A glutamate on an exposed helix stood out at this site, with both antibody chains reaching toward it. It belonged to the target, a prophage regulatory protein from Alphaproteobacteria.

Target sequence: MQILMKTPDVCAATGMKRPTLYEHMAKGLFPRPIKLGPKLATWPQAEVARMNAARIAGKDEEEIKALVVALTSERKNCV

Starting antibody Fv: VH: QVQLVQSGGEVKKPGASVKVSCKASGYTSSDLSISWVRQAPGQGLEWMGWINSDQGIIKYAQKVQGRVSMTIDTHTSTANMELRSLRSDDTAVYYCAKTVVFYDRSILTLSISVWGQGTTVTVSS VL: DVVMTQSPLSLPVTLGQPASISCRSSQSLVDSLGDSLLSWFQQRPGQSPRRLIYKASDRDSGVPDRFSGSGSGTDFTLKISRVEAEDVGVYYCMQNLQLPPTFGGGTKVEIK

Predicted complex (target, then binder):
Amino acid sequence: MQILMKTPDVCAATGMKRPTLYEHMAKGLFPRPIKLGPKLATWPQAEVARMNAARIAGKDEEEIKALVVALTSERKNCV
Amino acid sequence: QVQLVQSGGEVKKPGASVKVSCKASGYTSSDLSISWVRQAPGQGLEWMGWINSDQGIIKYAQKVQGRVSMTIDTHTSTANMELRSLRSDDTAVYYCAKTVVFYDRSILTLSISVWGQGTTVTVSS
Amino acid sequence: DVVMTQSPLSLPVTLGQPASISCRSSQSLVDSLGDSLLSWFQQRPGQSPRRLIYKASDRDSGVPDRFSGSGSGTDFTLKISRVEAEDVGVYYCMQNLQLPPTFGGGTKVEIK
Repeated sequence: MQILMKTPDVCAATGMKRPTLYEHMAKGLFPRPIKLGPKLATWPQAEVARMNAARIAGKDEEEIKALVVALTSERKNCV
Repeated sequence: QVQLVQSGGEVKKPGASVKVSCKASGYTSSDLSISWVRQAPGQGLEWMGWINSDQGIIKYAQKVQGRVSMTIDTHTSTANMELRSLRSDDTAVYYCAKTVVFYDRSILTLSISVWGQGTTVTVSS
Repeated sequence: DVVMTQSPLSLPVTLGQPASISCRSSQSLVDSLGDSLLSWFQQRPGQSPRRLIYKASDRDSGVPDRFSGSGSGTDFTLKISRVEAEDVGVYYCMQNLQLPPTFGGGTKVEIK
């Protein structure tokens, strides 16, 4: 079951505060949200888990950017 | 920081094989993604291939297809490249290099960043 | 294969003066995100290559800010704002939009 997480849940799960999360998205270091409405930014829980796993493994900045591209591309395959 | 340390230089005769190893350190992940690039004396850089342990993908340059084998041992964090049926024009410095793959659906691109110190292979009669 | 052409082949420079190296690709290097997939490497005498720039203009970690990359599409430039003695070596561009990744022929930077 895929859970869509809201901004506070993502911040709690990653240990990032909201300004840091937005900075990372701007730099391509975290996936951009799936907008379910004008004020409803969400992220698949599996993507957040993959991002956490990559950082725990010590992946560098370029490897993190590559993961973000892959995760975003994989969204197009969800049916 | 990731560091790549390569095996020592070798002198080989034509027709022999050579195996160059590349040990990665500074990784906490078992995933390795390594390109092999060579440089003939006084010449530029030539990509030979790439191997990714995470996805199990190997790509070889057309020029060396059929003579080259690349492997990764994730337990020792070591990439190996073997080049068979050596010729004098295989004389070169062989580099391994950390490679980040960007994969967006069917499009794969390779970003080469950190290089090993190089391994000199001399093929002479 | 994408052909990468560098100029000049040899670039004698005076310490403290700027240097500029050109790289041209046979095809556009722009990806689907609008980034130009062009890297610059420095190879000092007797050493392995070191990446300076990726995505045409993004400076790699630990690279001095006197190095800058510019350009898009097919025409690219590496600039050194003030050449230092340690900048002697051969500089290579590389495209990584298409397999195989391909390198320019190199530009040798020397102090005159």

HC and LC denote the binder's heavy and light chains, each numbered sequentially rather than by an antibody scheme. All structures were computed, and every statement about binding came from prediction, not measurement.

That glutamate, target E62, began an acidic stretch of helix with its neighbours D60, E61 and E63, and the helix continued through K65, A66, V69, S73 and K76. HC CDR3 lay along this face, while HC CDR1 met target A57 to K59. The baseline was the best design at each point, beginning with the starting Fv.

## HC D104Y

HC D104, in CDR3, rested against target V69 and hydrogen-bonded to S73. When tyrosine was introduced, what we saw was steady predicted binding, and the baseline was kept. The ring covered V69 and S73 without the hydrogen bond. LC Y54 gained contact with target E62 and LC D58 paired with K65, but HC F102 lost V69, so gains and losses may have cancelled.

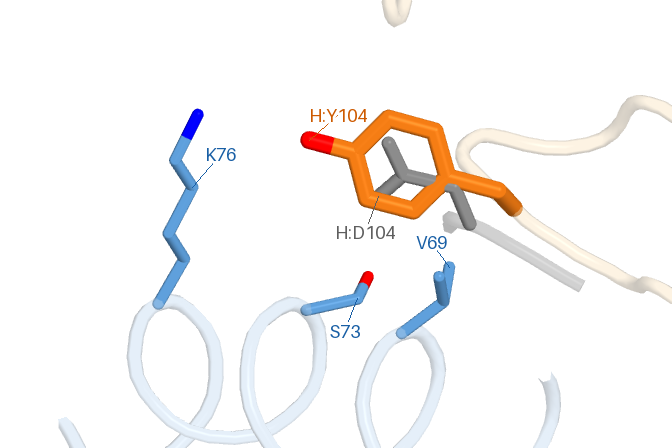
HC D104Y beside target V69, S73 and K76, with the old side chain gray, the new one orange and target residues blue. The close-ups each come from a single predicted structure, whose polar contacts are dashed; the discussion ignores those that don't recur across predictions.

## HC S29G/D31H

In CDR1, HC S29 grazed target A57 and K59, and HC D31 formed a salt bridge with K59. Under this variant, the modelled interaction was essentially unaffected, and the baseline stood. Neither new residue held a contact, and HC T28 lost its hydrogen bond to the target G58 backbone. This edge of the interface apparently contributed little.

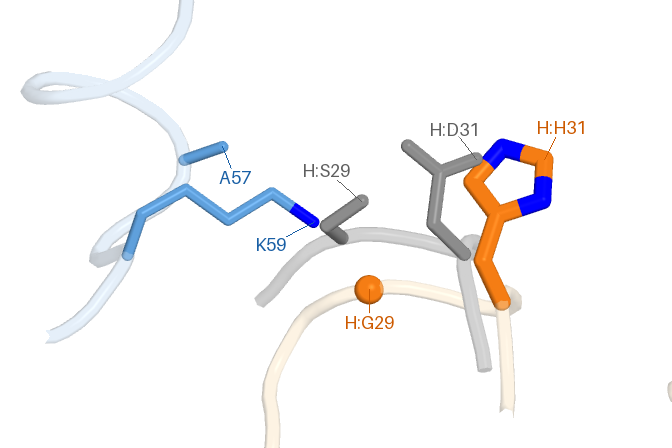
HC S29G/D31H with target A57 and K59.

## HC Y103K

HC Y103, in CDR3, only brushed target V69, A70 and S73. Predicted binding, given lysine here, rose sharply, and this variant became the baseline. The lysine brushed the same residues, so contacts did not explain the gain. Its positive charge may have suited the acidic stretch from a distance, or offset neighbouring HC D104.

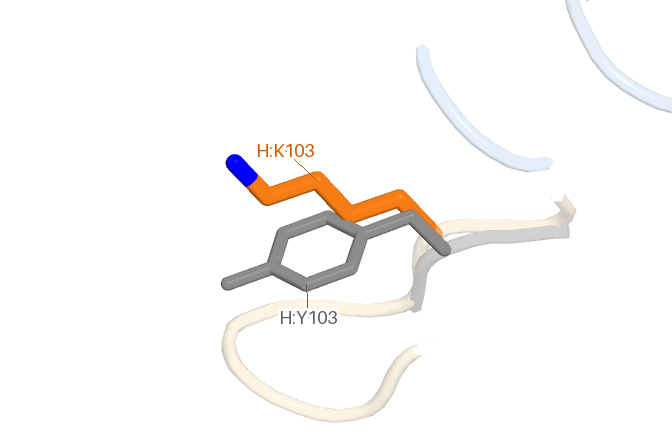
HC Y103K, with no target residue near enough to draw.

## HC S113H

HC S113, late in CDR3, had no stable contact with the target. With histidine there, predicted affinity was seemingly lower than the baseline's, and the substitution was dropped. Histidine just reached target E62, and polar contacts appeared between HC Y27 and target E63, HC D31 and K59, and LC Y54 and K65. These gains did not account for the decline; a larger residue may have disturbed the loop's base.

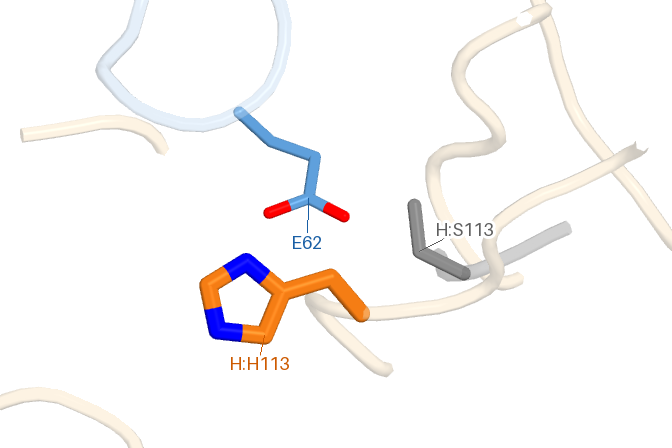
HC S113H with target E62.

## HC S29K/F102E

HC S29 lay at the fringe of target A57 and K59, whereas HC F102, in CDR3, lay against E62, K65, A66 and V69. Once both substitutions were made, predicted recognition deteriorated severely, and they were discarded. No reliable bound arrangement emerged. Replacing a central aromatic ring with an acid beside target E62 was the likelier cause, though neither change was tested alone.

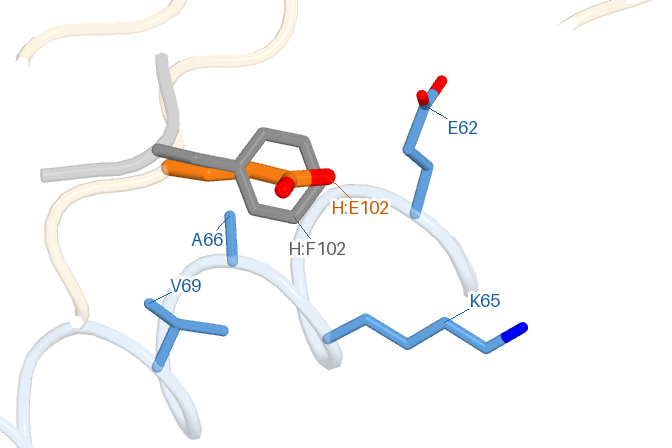
HC F102E laid onto the earlier design's pose, with target E62, K65, A66 and V69.

## HC T28N/K98A/R105E

HC T28 hydrogen-bonded to the backbone of target A57 and G58. In CDR3, HC K98 paired with target D60 and touched E63, and HC R105 bonded through its backbone to S73 while lying near the like-charged K76. Introducing all three substitutions gave far looser predicted binding, so none was retained. The complex could not be placed with confidence. Although glutamate might have suited K76, losing two positive side chains probably hurt near the acidic stretch.

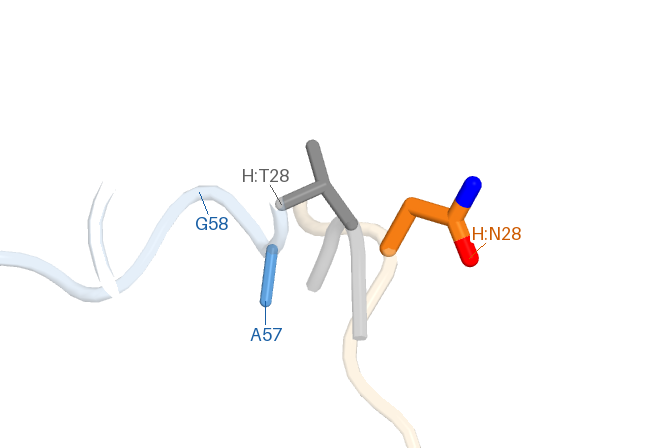
HC T28N laid onto the earlier design's pose, with target A57 and G58.

## HC Q55E/D104Y

HC Q55, in CDR2, made no lasting target contact, and HC D104 hydrogen-bonded to target S73. Under this variant, the predicted interaction was favoured, and it became the baseline. HC E55 stayed clear of the target, while Y104 spread across V69, S73 and K76. LC L33 also met V69, LC Y54 met E62, and HC D31 paired with K59. Broader packing plausibly helped, but D104Y alone had been neutral earlier, so Q55E or the presence of HC K103 may have mattered too.

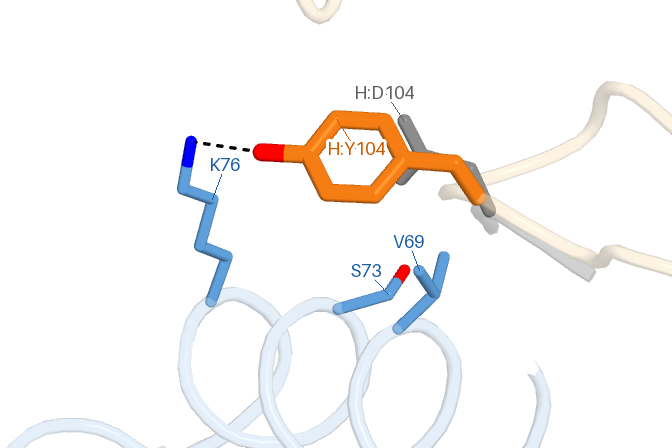
HC D104Y with target V69, S73 and K76.

## HC F102W

HC F102 sat against target E62, K65, A66 and V69. Predicted binding, given tryptophan here, dropped steeply, and the baseline was unchanged. There was no dependable pose to inspect. The larger ring may have been hard to seat with the surrounding loops as they then were.

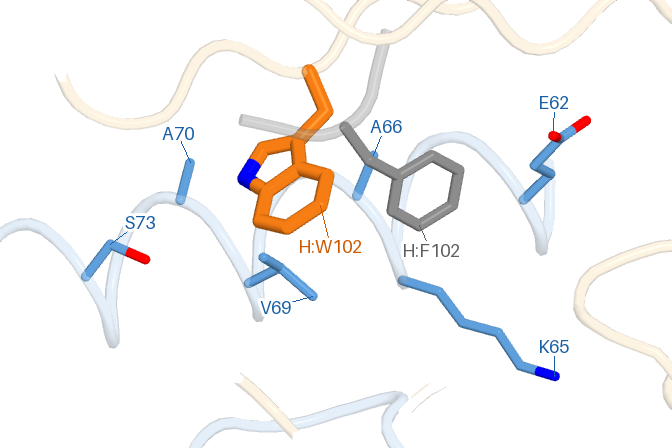
HC F102W with target E62, K65, A66, V69, A70 and S73.

## HC I57K/F102W

HC I57, in CDR2, had no steady contact, while HC F102 covered the helix from target E62 to V69. This variant's predicted affinity appeared far lower than the baseline's, and it was set aside. Its placement was again uncertain. An extra positive charge in CDR2 evidently did not offset the tryptophan.

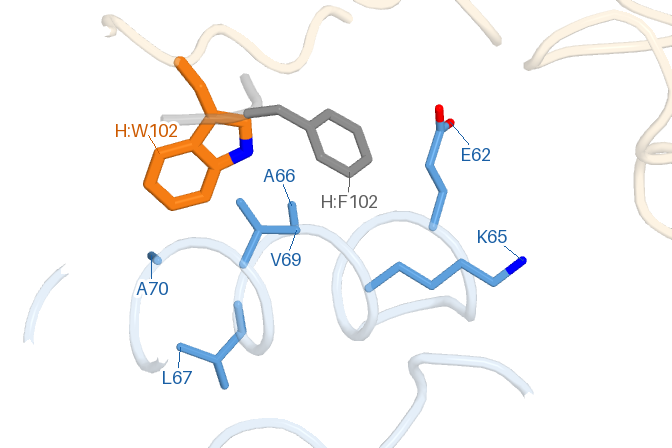
HC F102W laid onto the earlier design's pose, with target E62, K65, A66, L67, V69 and A70.

## HC I57K/F102W and LC S36N

The same HC pair was joined by a substitution at LC S36, a CDR1 residue that also lacked stable target contact. With all three made, modelled recognition deteriorated greatly, and the baseline remained. No convincing complex formed, suggesting that this neutral, polar LC change did little to accommodate the tryptophan.

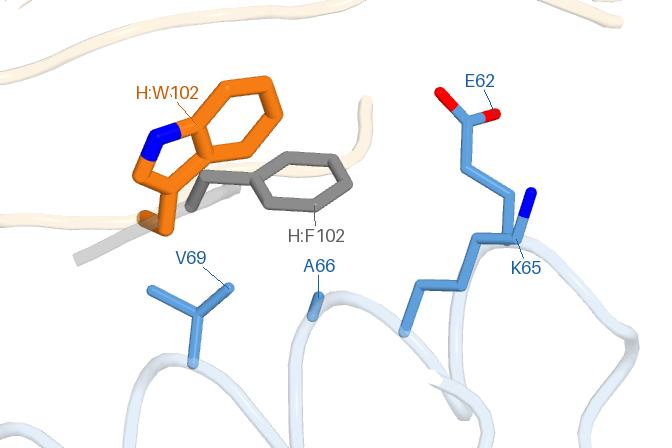
HC F102W laid onto the earlier design's pose, with target E62, K65, A66 and V69.

## HC K98M/V100S

HC K98 formed salt bridges with target D60 and E63, and nearby HC V100 leaned on E62 and E63. Introducing methionine and serine produced much looser predicted binding, and neither was kept. The model found no settled pose. Methionine could not pair with the acids and serine offered less packing surface, so either loss could have been responsible.

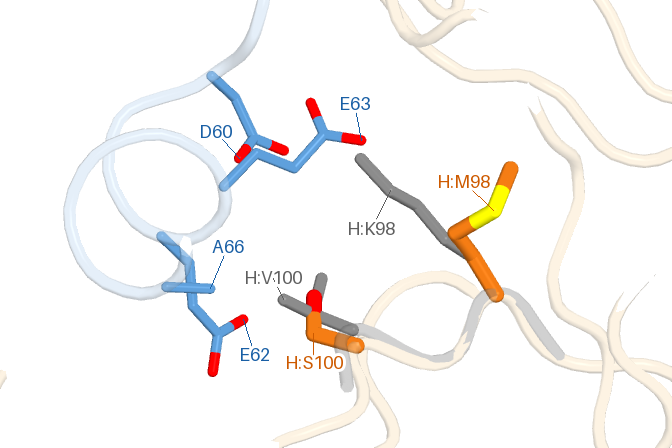
HC K98M/V100S laid onto the earlier design's pose, with target D60, E62, E63 and A66.

## HC V100I/Y104F

HC V100 contacted target E62 and E63, and HC Y104 contacted V69, S73 and K76. Under this variant, the computed interaction was strongly disfavoured, and it was not adopted. Isoleucine kept valine's partners, but phenylalanine no longer reached K76, and HC K98 stopped packing against E63. The extra methyl may have nudged K98, or the tyrosine hydroxyl may have mattered; such small shifts explained the large drop only in part.

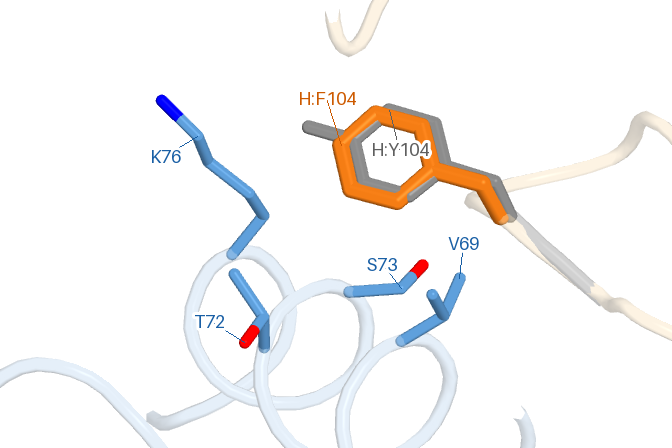
HC Y104F with target V69, T72, S73 and K76.

## HC S113V and LC Y54V

HC S113 lightly touched target E62, while framework residue LC Y54 rested on E62 and hydrogen-bonded to K65. Predicted binding, given valine at both positions, fell heavily, leaving the baseline in place. No trustworthy pose resulted. Valine lacked tyrosine's reach and hydroxyl, and may also have crowded the base of HC CDR3.

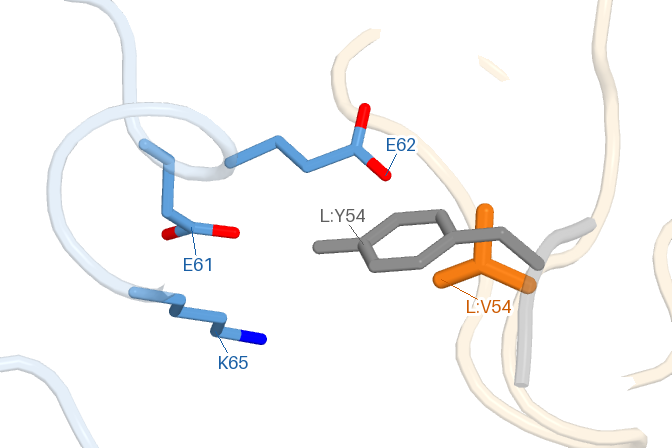
LC Y54V laid onto the earlier design's pose, with target E61, E62 and K65.

## HC T28E/K103D/S113Y

HC T28 lay against target A57, HC K103 skimmed V69, A70 and S73, and HC S113 skimmed E62. The variant's predicted affinity was seemingly far below the baseline's, and it was rejected. Its binding geometry was unresolved. Adding acids and removing the helpful lysine may have increased repulsion from the acidic stretch, though the bulky tyrosine was another suspect.

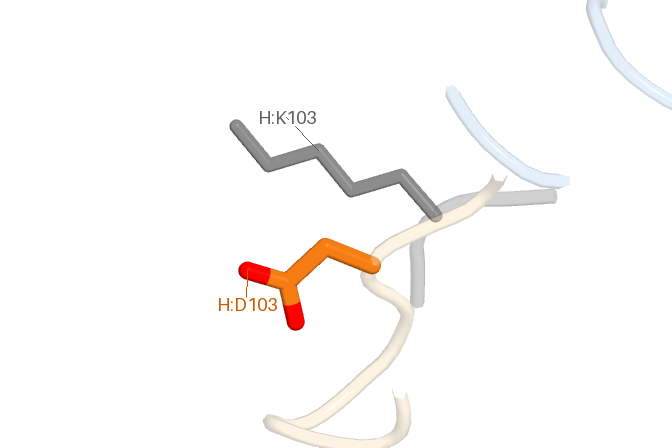
HC K103D laid onto the earlier design's pose, with no target residue near enough to draw.

## HC F102W and LC D35N/D60S

HC F102 contacted target E62, K65, A66 and V69. LC D35, in CDR1, and LC D60, in CDR2, had no steady target contacts. When these substitutions were made together, predicted recognition improved, and the variant became the baseline.

Tryptophan retained phenylalanine's contacts and added a hydrogen bond to target E62, although LC L33 lost its packing on V69 and LC Y54 its bond to K65. Neither new LC residue engaged the target. Because F102W alone had fared very poorly on the same baseline, one or both LC changes made the difference, perhaps by easing repulsion from the target's acids or altering how the loops settled.

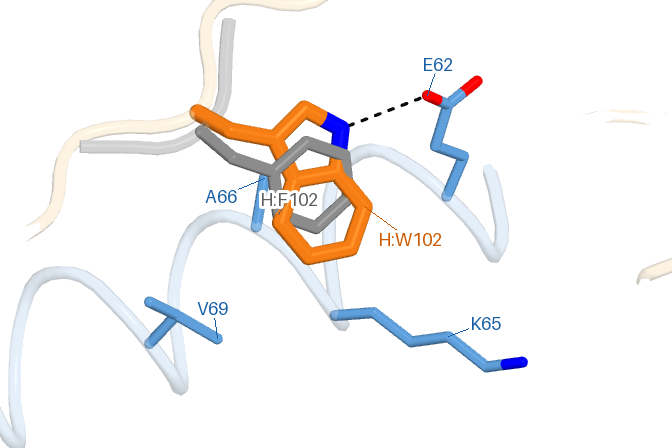
HC F102W with target E62, K65, A66 and V69.

## LC Y54N

LC Y54 lay against target E62. When asparagine was introduced, what we saw was looser predicted binding, and tyrosine was retained. Asparagine hydrogen-bonded to E62 instead of packing on it. The ring's broad contact was probably worth more than another polar partner for this glutamate.

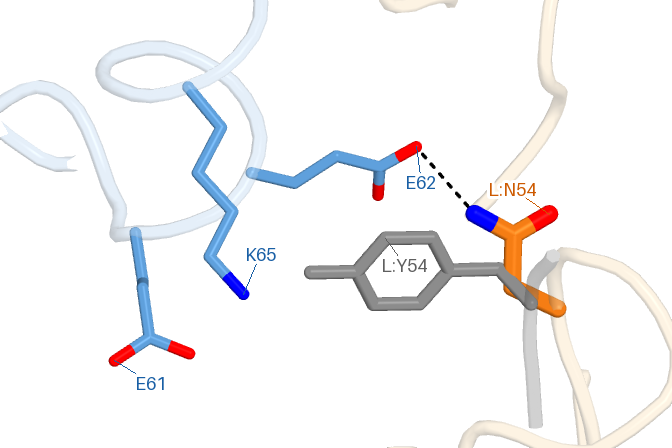
LC Y54N with target E61, E62 and K65.

## HC S111Y/S113G and LC L33I

In CDR3, HC S111 hydrogen-bonded to target E62 and HC S113 grazed it, while LC L33, in CDR1, grazed V69. Under this variant, the modelled interaction was disfavoured, and the baseline held. The binder adopted a different pose, with HC Y111 against target I56 and the other new residues out of contact. Exchanging a small partner of E62 for a large ring may have forced the move, but no substitution was isolated.

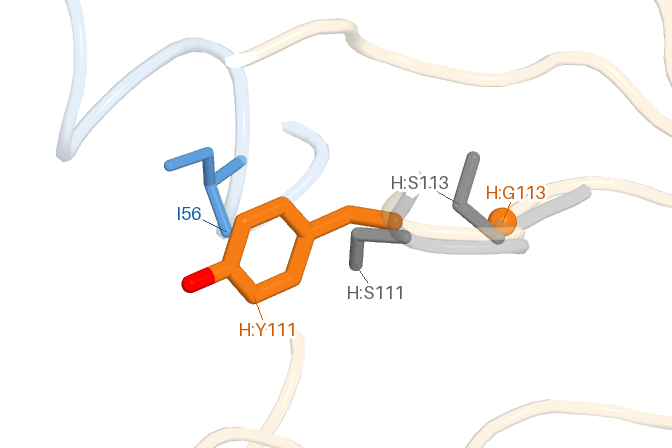
HC S111Y/S113G with target I56, the old binder laid onto the new pose.

## What the target wanted

The best design carried HC Q55E/F102W/Y103K/D104Y and LC D35N/D60S. Its predicted binding was far better than the starting Fv's, with a confidently modelled interface.

Final sequence: VH: QVQLVQSGGEVKKPGASVKVSCKASGYTSSDLSISWVRQAPGQGLEWMGWINSDEGIIKYAQKVQGRVSMTIDTHTSTANMELRSLRSDDTAVYYCAKTVVWKYRSILTLSISVWGQGTTVTVSS VL: DVVMTQSPLSLPVTLGQPASISCRSSQSLVDSLGNSLLSWFQQRPGQSPRRLIYKASDRSSGVPDRFSGSGSGTDFTLKISRVEAEDVGVYYCMQNLQLPPTFGGGTKVEIK

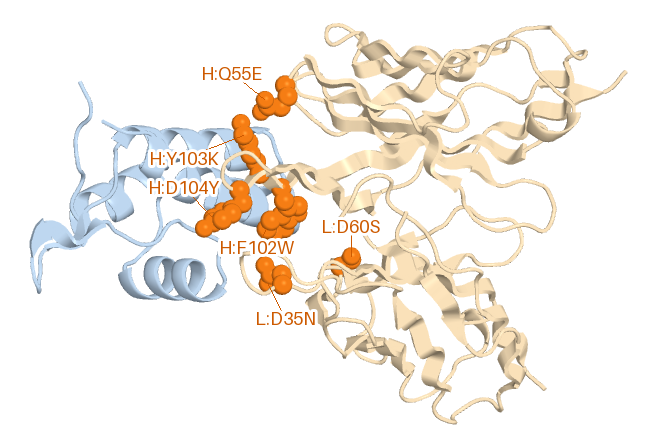
The final complex, with the target pale blue, the binder pale orange and side chains that differ from the start as orange spheres.

The predictions favoured surrounding target E62 with both polar and packing partners: a salt bridge from LC R51, hydrogen bonds from HC S111 and W102, and packing from HC V100 and LC Y54. Target D60 and E63 were served by the positive charge of HC K98. Further along, the helix from K65 to S73 suited aromatic rings at HC 102 and 104, with tryptophan at 102 favoured only alongside the LC aspartate replacements. HC R105 bonded to S73 through its backbone, and HC Y27, T28 and D31 covered the A57 to K59 edge, where D31 seemed dispensable.

Charge away from direct contacts also appeared to matter. Lysine at HC 103 gave the clearest single predicted gain, although the retained HC Q55E showed that an added acid was not always prohibitive. The predictions argued against new acids in HC CDR3, removing HC K98, enlarging HC S111 or S113, and replacing the LC Y54 ring. Several of these warnings rested on combined substitutions, and even the conservative HC V100I/Y104F pair was predicted to be costly.